Engineer: One helical glutamate on our target, a bacterial HTH dtxR-type domain-containing protein, hydrogen-bonds to three consecutive residues of the binder, a nanobody.

The target is: MNLGKSLEDYLETVLILQNKQGCVRSVDIACHMNFSKPSVCHAVKVLKEKGLLTMDAKGMLYLTATGRECAEKIYERHQFFTEQLVAAGVDEATAEQDACRIEHAISDTSFRKLKEKVGKGQ

The starting binder is: QVQLVESGGGLVQPGGSLRLSCAASGFTFSMYFMIWVRQAPGKGPEWIAYIGSTYARIRDDSTKGRFTISRDNAKNTLYLQMTSLKPEDTALYYCARSMRLYGGDDYRGPGTQVTVSS

The predicted pose of the binder on its target:
């Protein structure tokens, strides 16, 4: 599924906040991403329509099975590129920022091949 | 229940060695960056080292060359090997986890005391 950078950033943020604090609300996303409440509300609505999030009666957000799979794939890319960049000598803050950009730009096929080659020491 | 439990601290003479352990449970250990942090009395917390899946870093100042971080994902355990200990290494040492290297840890253990004194 090709969601684009913005929606992928929202899904990844939900995954991170869920692991950090358990319960996730739209206000938590807005604070974490430093985005306006209306922008977050719109993104949550789109992600719900795509079957990637659900919201309960109390306004708590949950990743669906599909949403979690997407978020975990993006996070896997984020972690990989962050580690490669710091290993190359980039400072942690810059490496995180650059990884956040790279993780959306690469196809899954290319990422898998690259990760395989790095793991084999090539 | 997320748990991080440190052990291996104690009183040691200058020049001595200690190996700290951090036993983890209640989460997928291998998915996280793991971090050692220390806090001396009256001081703020100071990160010492972190380790991911493929890379580890030790802070460059007076701890470089003396401390080694490692992890055993099969045992869900993080380690800090400390050698050539100095009185200024006296602190509470705790481990932490994070999904990201920048932006702070999201859970930390209660810590183990290291005291370096003659």
């Amino acid at each position: 599924m090709n969601l684009g950078k913005s929606l992928e950033d929202y899904l990844e943020t939900v995954l991170i906040l869920q692991n950090k604090q358990g319960c996730v609300r739209s206000v938590d996303i807005a604070c974490h991403m430093n985005f306006s409440k209306p922008s977050v509300c719109h993104a949550v609505k789109v992600l719900k329509e795509k079957g990637l999030l659900t919201m309960d009666a109390k306004g708590m957000l949950y990743l669906t099975a599909t949403g979690r799979e997407c978020a975990e794939k993006i996070y896997e890319r984020h972690q990989f590129f962050t580690e490669q960049l710091v290993a190359a000598g980039v400072d942690e803050a810059t490496a995180e920022q650059d990884a956040c950009r790279i993780e959306h730009a690469i196809s899954d096929t290319s990422f898998r091949k690259l990760k395989e080659k790095v793991g084999k020491g090539q | 229940q997320v748990q991080l439990v440190e052990s291996g601290g104690g009183l040691v003479q200058p020049g001595g060695s200690l190996r700290l352990s951090c036993a983890a449970s209640g989460f997928t250990f291998s998915m996280y960056f793991m971090i050692w942090v220390r806090q001396a009395p009256g001081k703020g917390p100071e990160w010492i080292a972190y380790i991911g899946s493929t890379y580890a870093r030790i802070r460059d100042d007076s701890t470089k060359g003396r401390f080694t971080i490692s992890r055993d994902n099969a045992k869900n355990t993080l380690y800090l090997q400390m050698t050539s200990l100095k009185p200024e290494d006296t602190a509470l040492y705790y481990c932490a986890r994070s999904m990201r290297l920048y932006g702070g840890d999201d859970y930390r253990g209660p810590g183990t005391q290291v005291t370096v004194s003659s």

Analyst: That is the target's Glu83, numbering each chain sequentially rather than by an antibody scheme. Every structure and outcome here is computed, with nothing measured.

Engineer: Do Leu101→His and Tyr102→Gln in CDR3 undermine what the starting design does well?

Analyst: Yes, predicted binding falls sharply. Leu101 rests against the target's Thr82, Val86 and Glu92, and Tyr102 against its Ala93 and Glu96. Polar replacements may spoil that packing, but the mutant cannot be placed reliably.

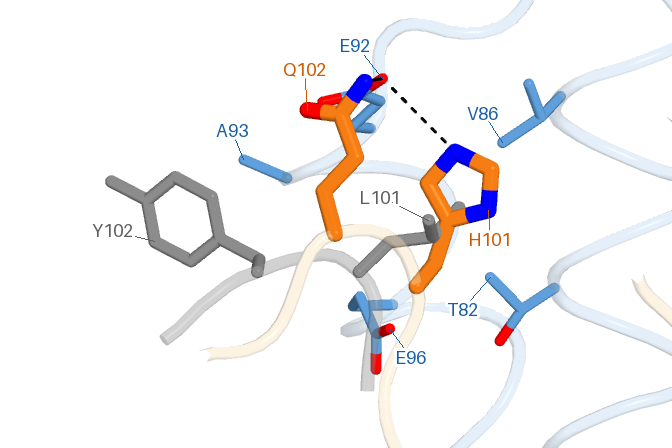
Leu101→His and Tyr102→Gln, old side chains gray and new orange, with target Thr82, Val86, Glu92, Ala93 and Glu96 blue. Throughout, dashed lines are the polar contacts of just the one model drawn; only those that persist from model to model count as bonds in the text.

Engineer: My colleague expects Ser53→Pro in CDR2 to bind more poorly. Is that true?

Analyst: Yes, the prediction agrees. Ser53 hydrogen-bonds to target Glu83 through backbone and side chain. The new pose is uncertain, but proline lacks both the amide hydrogen and the hydroxyl.

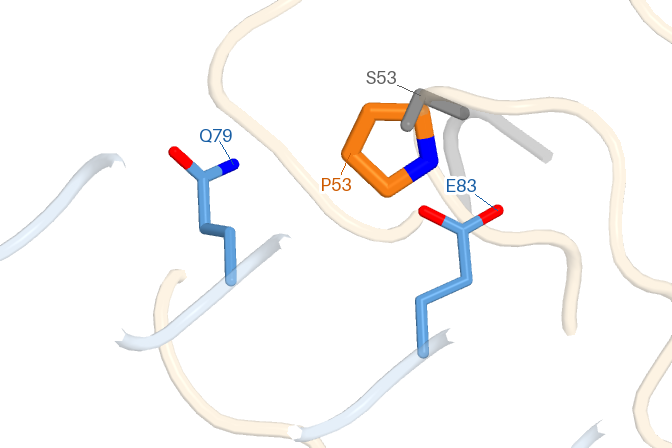
Ser53→Pro with target Gln79 and Glu83.

Engineer: Would Phe33→Trp in CDR1 leave binding unaffected?

Analyst: No, predicted binding rises, making this the incumbent, the design that further substitutions build on. Tryptophan keeps phenylalanine's contacts with target Gln79 and Glu83 and adds Thr82, so the larger ring probably covers the helix better. Binder Tyr55 also gains packing against Glu83.

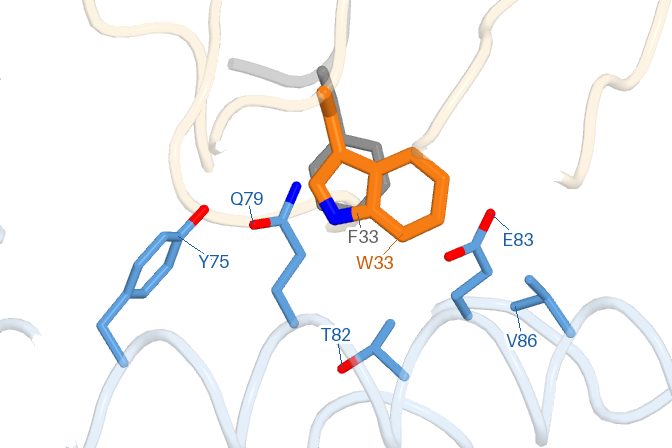
Phe33→Trp with target Gln79, Thr82 and Glu83.

Engineer: Assess whether Tyr55→Met with Arg57→Tyr in CDR2 damages binding.

Analyst: It does; modelled binding suffers. Tyr57 takes over Tyr55's packing against target Glu83, Val86 and Ala87, while Met55 reaches only Ala87. Losing Arg57's salt bridge to target Glu92 and Tyr55's backbone bond to Glu83 may outweigh that exchange.

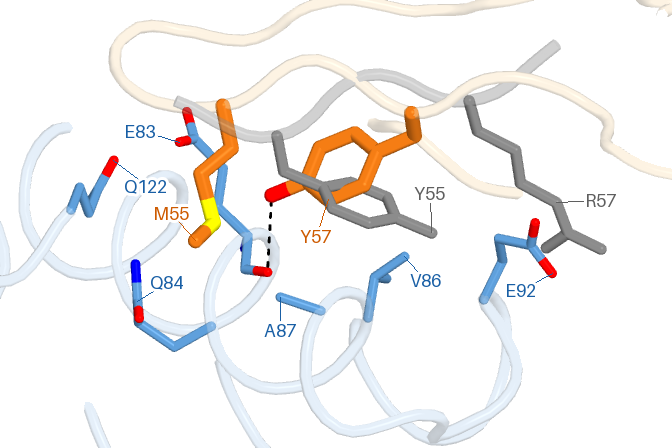
Tyr55→Met and Arg57→Tyr with target Glu83, Val86, Ala87 and Glu92.

Engineer: Could Trp33→Met with Tyr102→Phe weaken the interaction?

Analyst: Yes, it likely weakens it greatly, and no dependable pose emerges. Methionine gives up the broad ring against target Gln79, Thr82 and Glu83, while phenylalanine removes the hydroxyl from a ring touching target Glu92 and Ala93. Their effects cannot be separated.

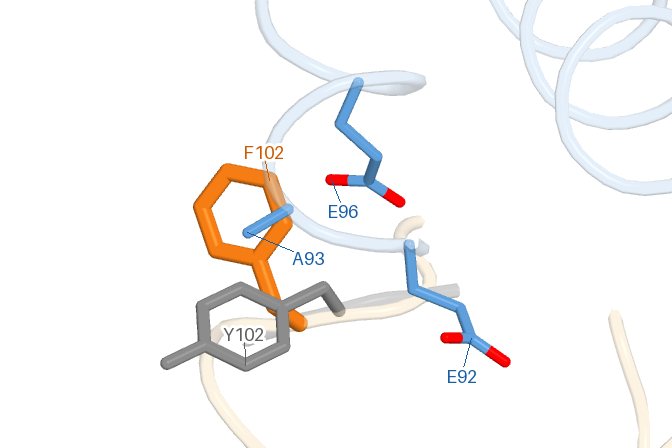
Tyr102→Phe with target Glu92, Ala93 and Glu96.

Engineer: Do Tyr55→Trp and Met99→Val undermine the incumbent?

Analyst: Yes, severely in the prediction, which leaves the pose unresolved. Met99 in CDR3 lies against target Leu15, Ile16, Asn19 and Tyr75. Short, branched valine may not span that patch, and tryptophan may crowd Tyr55's place beside target Val86 and Ala87.

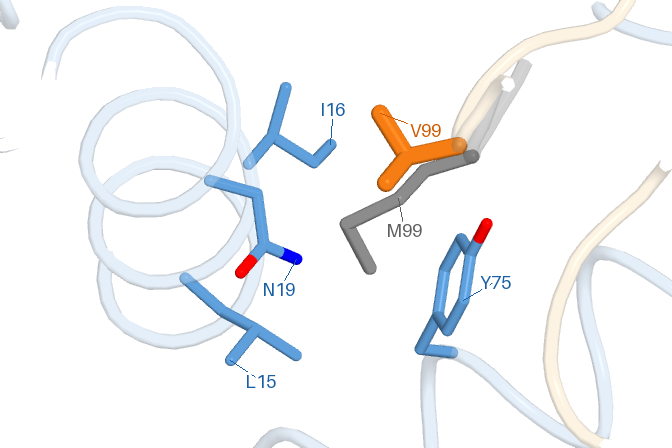
Met99→Val with target Leu15, Ile16, Asn19 and Tyr75.

Engineer: My colleague expects poorer binding from Tyr102→Ser with Gly103→Glu. Do you agree?

Analyst: No, it is predicted to bind more strongly and becomes the incumbent. Ser102 trades packing against target Glu92 and Ala93 for hydrogen bonds to Glu96. Where glycine has no steady contact, Glu103 forms a salt bridge and backbone bond with target Lys20 and hydrogen-bonds to target His32. Either set of polar contacts could explain the gain.

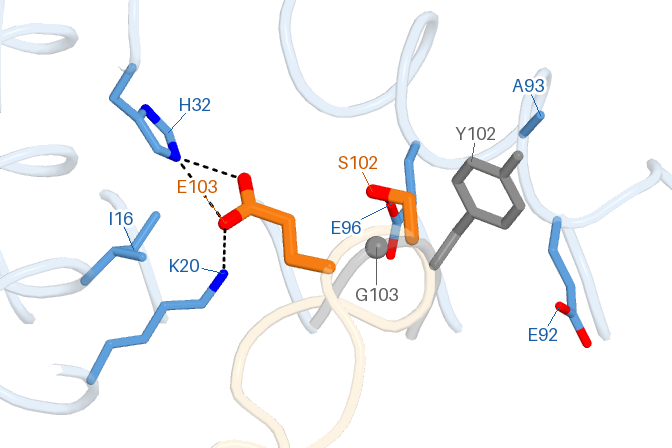
Tyr102→Ser and Gly103→Glu with target Lys20, His32 and Glu96.

Engineer: Would Leu101→Asp with Glu103→Ile leave binding unaffected?

Analyst: No, computed binding drops steeply, with no trustworthy pose. Aspartate probably meets repulsion from leucine's target partners Glu92 and Glu96, and isoleucine cannot reproduce glutamate's side-chain bonds to target Lys20 and His32.

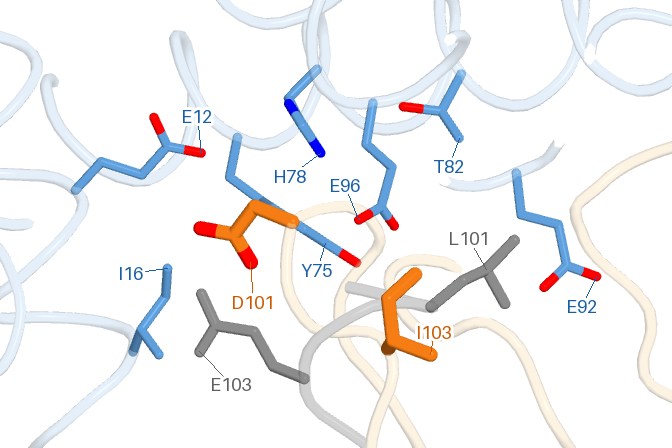
Leu101→Asp and Glu103→Ile overlaid on the incumbent's pose, with target Ile16, Glu92 and Glu96.

Engineer: Assess whether Leu101→Asn alone damages binding.

Analyst: It does; predicted binding suffers badly. The new contacts are unclear, but asparagine is neutral and similar in size, which suggests that leucine's nonpolar surface against target Glu92 matters.

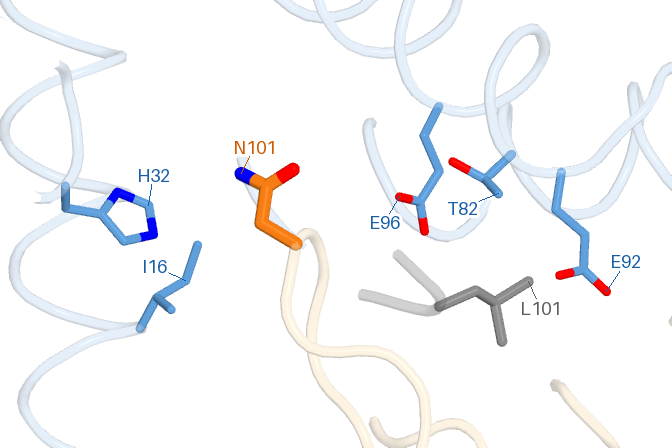
Leu101→Asn overlaid on the incumbent's pose, with target Thr82, Glu92 and Glu96.

Engineer: Could Trp33→Tyr with Arg100→Tyr weaken the interaction?

Analyst: Yes, that is the prediction. Tyr100 touches more of the target than arginine does, but replaces the salt bridge to its Glu12 with a hydrogen bond. Tyr33 touches target Gln79 but misses Thr82. The extra packing apparently fails to compensate.

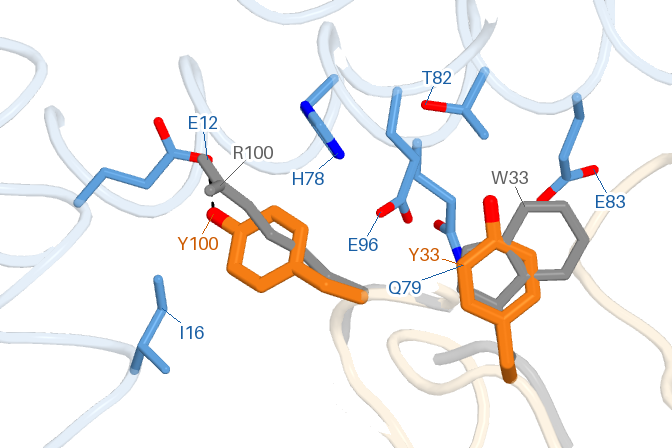
Trp33→Tyr and Arg100→Tyr with target Glu12, His78, Gln79 and Thr82.

Engineer: Does Arg100→Asp undermine the incumbent?

Analyst: Yes, modelled binding falls a long way and the pose is undetermined. Arg100 pairs with target Glu12 and lies along its Ile16 and His78. A short acid presumably loses that reach and turns attraction into repulsion.

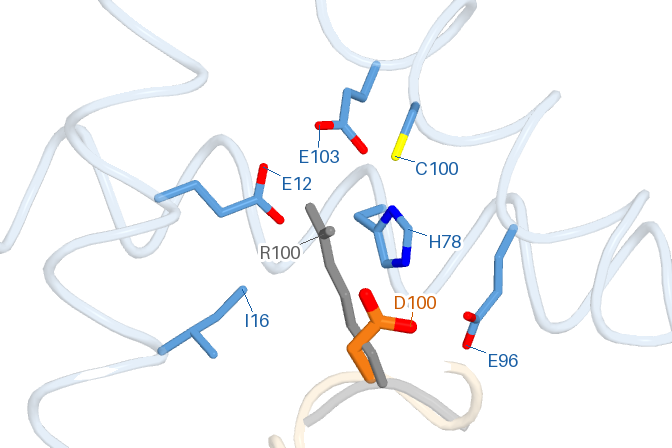
Arg100→Asp overlaid on the incumbent's pose, with target Glu12, Ile16, His78 and Glu96.

Engineer: Does Ser53→Gln with Tyr55→Leu bind more poorly, as my colleague expects?

Analyst: No, predicted binding is comparable, so the incumbent stays. Ser53's side-chain bond and Tyr55's backbone bond to target Glu83 go, but Gln53 keeps its backbone bond and leucine still covers target Glu83, Val86 and Ala87. A new bond from binder Arg57 to Val86's backbone may help compensate.

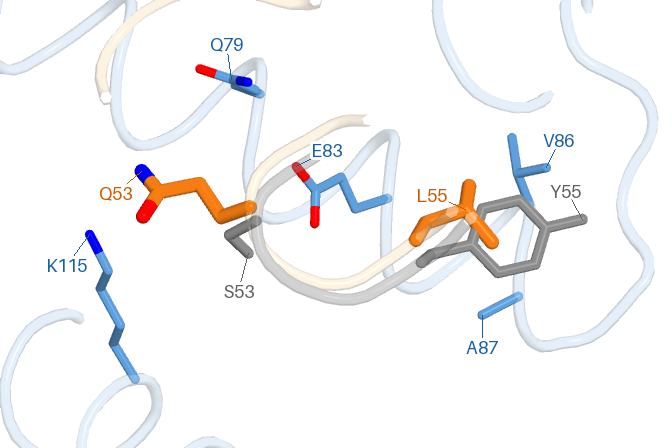
Ser53→Gln and Tyr55→Leu with target Glu83, Val86 and Ala87.

Engineer: Would Met99→Leu with Glu103→Gly leave binding unaffected?

Analyst: No, a large drop is predicted. Leucine keeps target Asn19 and Tyr75 but loses Leu15 and Ile16, while glycine forfeits the bonds to target Lys20 and His32. Both losses plausibly loosen CDR3.

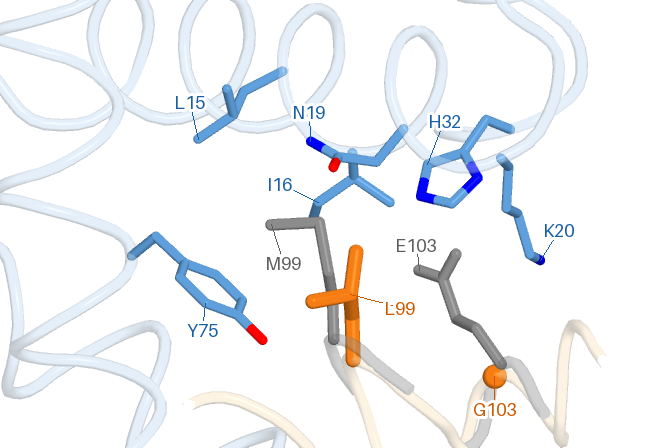
Met99→Leu and Glu103→Gly with target Leu15, Ile16, Lys20 and His32.

Engineer: Assess whether Gly52→Arg with Thr54→Lys in CDR2 damages binding.

Analyst: It does; computed binding suffers, although arginine forms a salt bridge with target Glu83, which glycine only grazes. Lysine reaches target Gln122 but loses threonine's side-chain bond to Glu83. Binder Met99 and Leu101 also lose packing, so the added bulk may shift the interface.

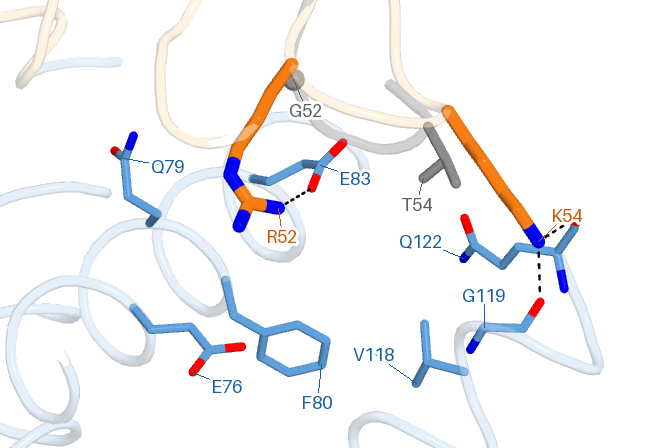
Gly52→Arg and Thr54→Lys with target Gln79, Glu83 and Gln122.

Engineer: Could Tyr50→His in CDR2 weaken the interaction?

Analyst: Unlikely; predicted binding stays similar, and the incumbent stands. Histidine loses tyrosine's packing against target Glu92 but keeps a hydrogen bond to it. Gains and losses elsewhere seem to balance.

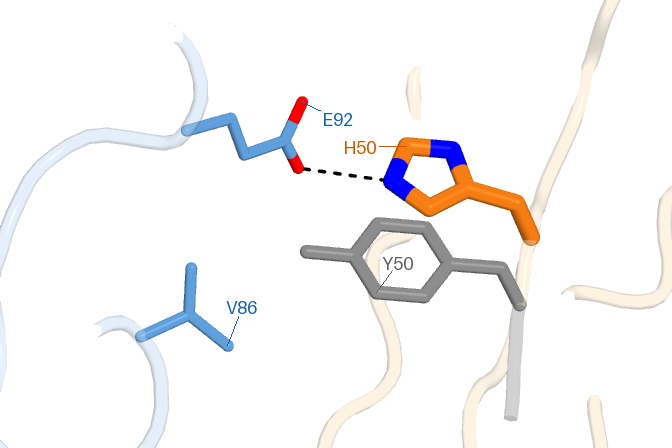
Tyr50→His with target Val86 and Glu92.

Engineer: Does Asp106→Thr in CDR3 undermine the incumbent?

Analyst: Yes, modelled binding weakens. Threonine keeps aspartate's contact with target Lys20 but loses Asn19, and binder Arg59 loses its salt bridge to target Glu92. Removing a negative charge near the lysine may also matter.

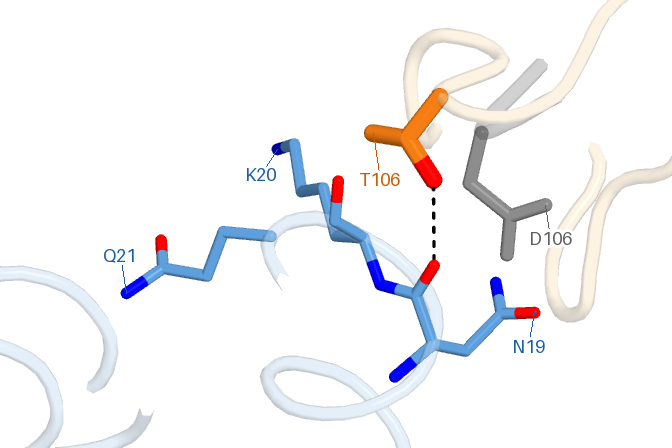
Asp106→Thr with target Asn19, Lys20 and Gln21.

Engineer: My colleague expects Glu103→Ser to bind more poorly. What is your opinion?

Analyst: The prediction supports your colleague. Serine retains the backbone bond to target Lys20 but loses the salt bridge and the bond to target His32. This single substitution suggests that glutamate's side chain contributes.

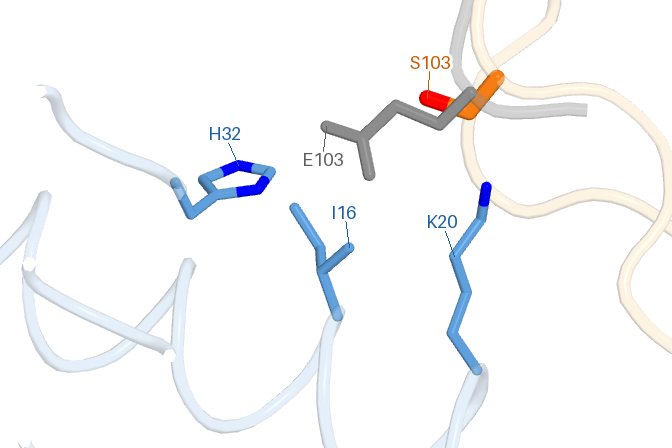
Glu103→Ser with target Ile16, Lys20 and His32.

Engineer: Would Gly52→Asp with Arg97→Tyr leave binding unaffected?

Analyst: No, predicted binding plunges, with no reliable pose. Gly52 only brushes target Gln79 and Glu83, and CDR3's Arg97 scarcely meets target Asn19, so lost contacts explain little. Repulsion between aspartate and Glu83 is one possibility.

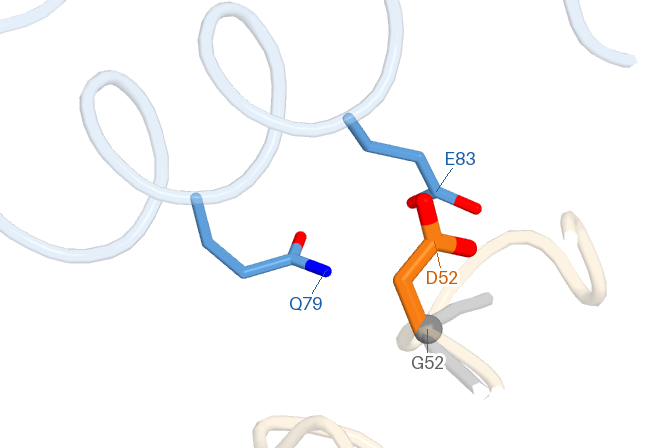
Gly52→Asp overlaid on the incumbent's pose, with target Gln79 and Glu83.

Engineer: Assess whether Arg57→Lys with Ser102→Thr damages binding.

Analyst: It doesn't; predicted binding improves, and both are kept. Threonine preserves serine's hydrogen bonds to target Glu96 and adds packing against Glu92, Ala93 and Glu96. Lys57 loses arginine's salt bridge to Glu92, and binder Glu103 loses its own to target Lys20. Threonine's extra methyl may outweigh those losses, though neither substitution appears alone.

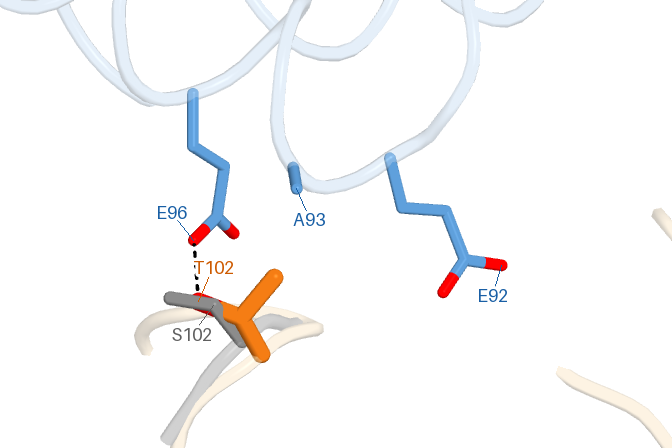
Ser102→Thr with target Glu92, Ala93 and Glu96.

Engineer: Which design is best overall?

Analyst: That mutant, which is predicted to bind far better than the start. It carries Phe33→Trp, Arg57→Lys, Tyr102→Thr and Gly103→Glu.

Its sequence is: QVQLVESGGGLVQPGGSLRLSCAASGFTFSMYWMIWVRQAPGKGPEWIAYIGSTYAKIRDDSTKGRFTISRDNAKNTLYLQMTSLKPEDTALYYCARSMRLTEGDDYRGPGTQVTVSS

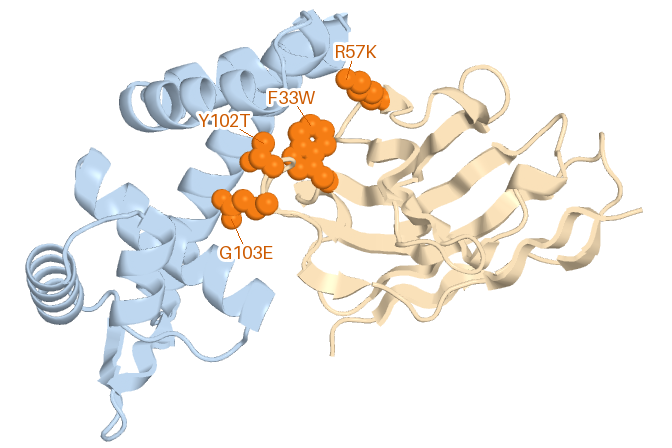
The whole final complex, target pale blue and binder pale orange, with side chains that differ from the start as orange spheres.

Engineer: What does this target want from a binder?

Analyst: The predictions favor a CDR3 that combines nonpolar packing with matched charges. That means a long, flexible Met99 against target Leu15, Ile16 and Tyr75, a positive Arg100 at target Glu12, and a hydrophobic Leu101. A small hydroxyl residue at 102 suits target Glu96, and acids at 103 and 106 suit target Lys20.

Around target Glu83, they favor a broad Trp33 and hydrogen bonds from binder residues 53 to 55, with nonpolar cover for target Val86 and Ala87. Binder Tyr50 and Arg59 hold target Glu92. His50 is tolerated, as is Gln53 together with Leu55.

They argue against proline at binder position 53, polar residues at 101 and an acid at 100. Branched residues at 99 and charged ones at 52 also look unfavorable, though that evidence comes only from paired substitutions.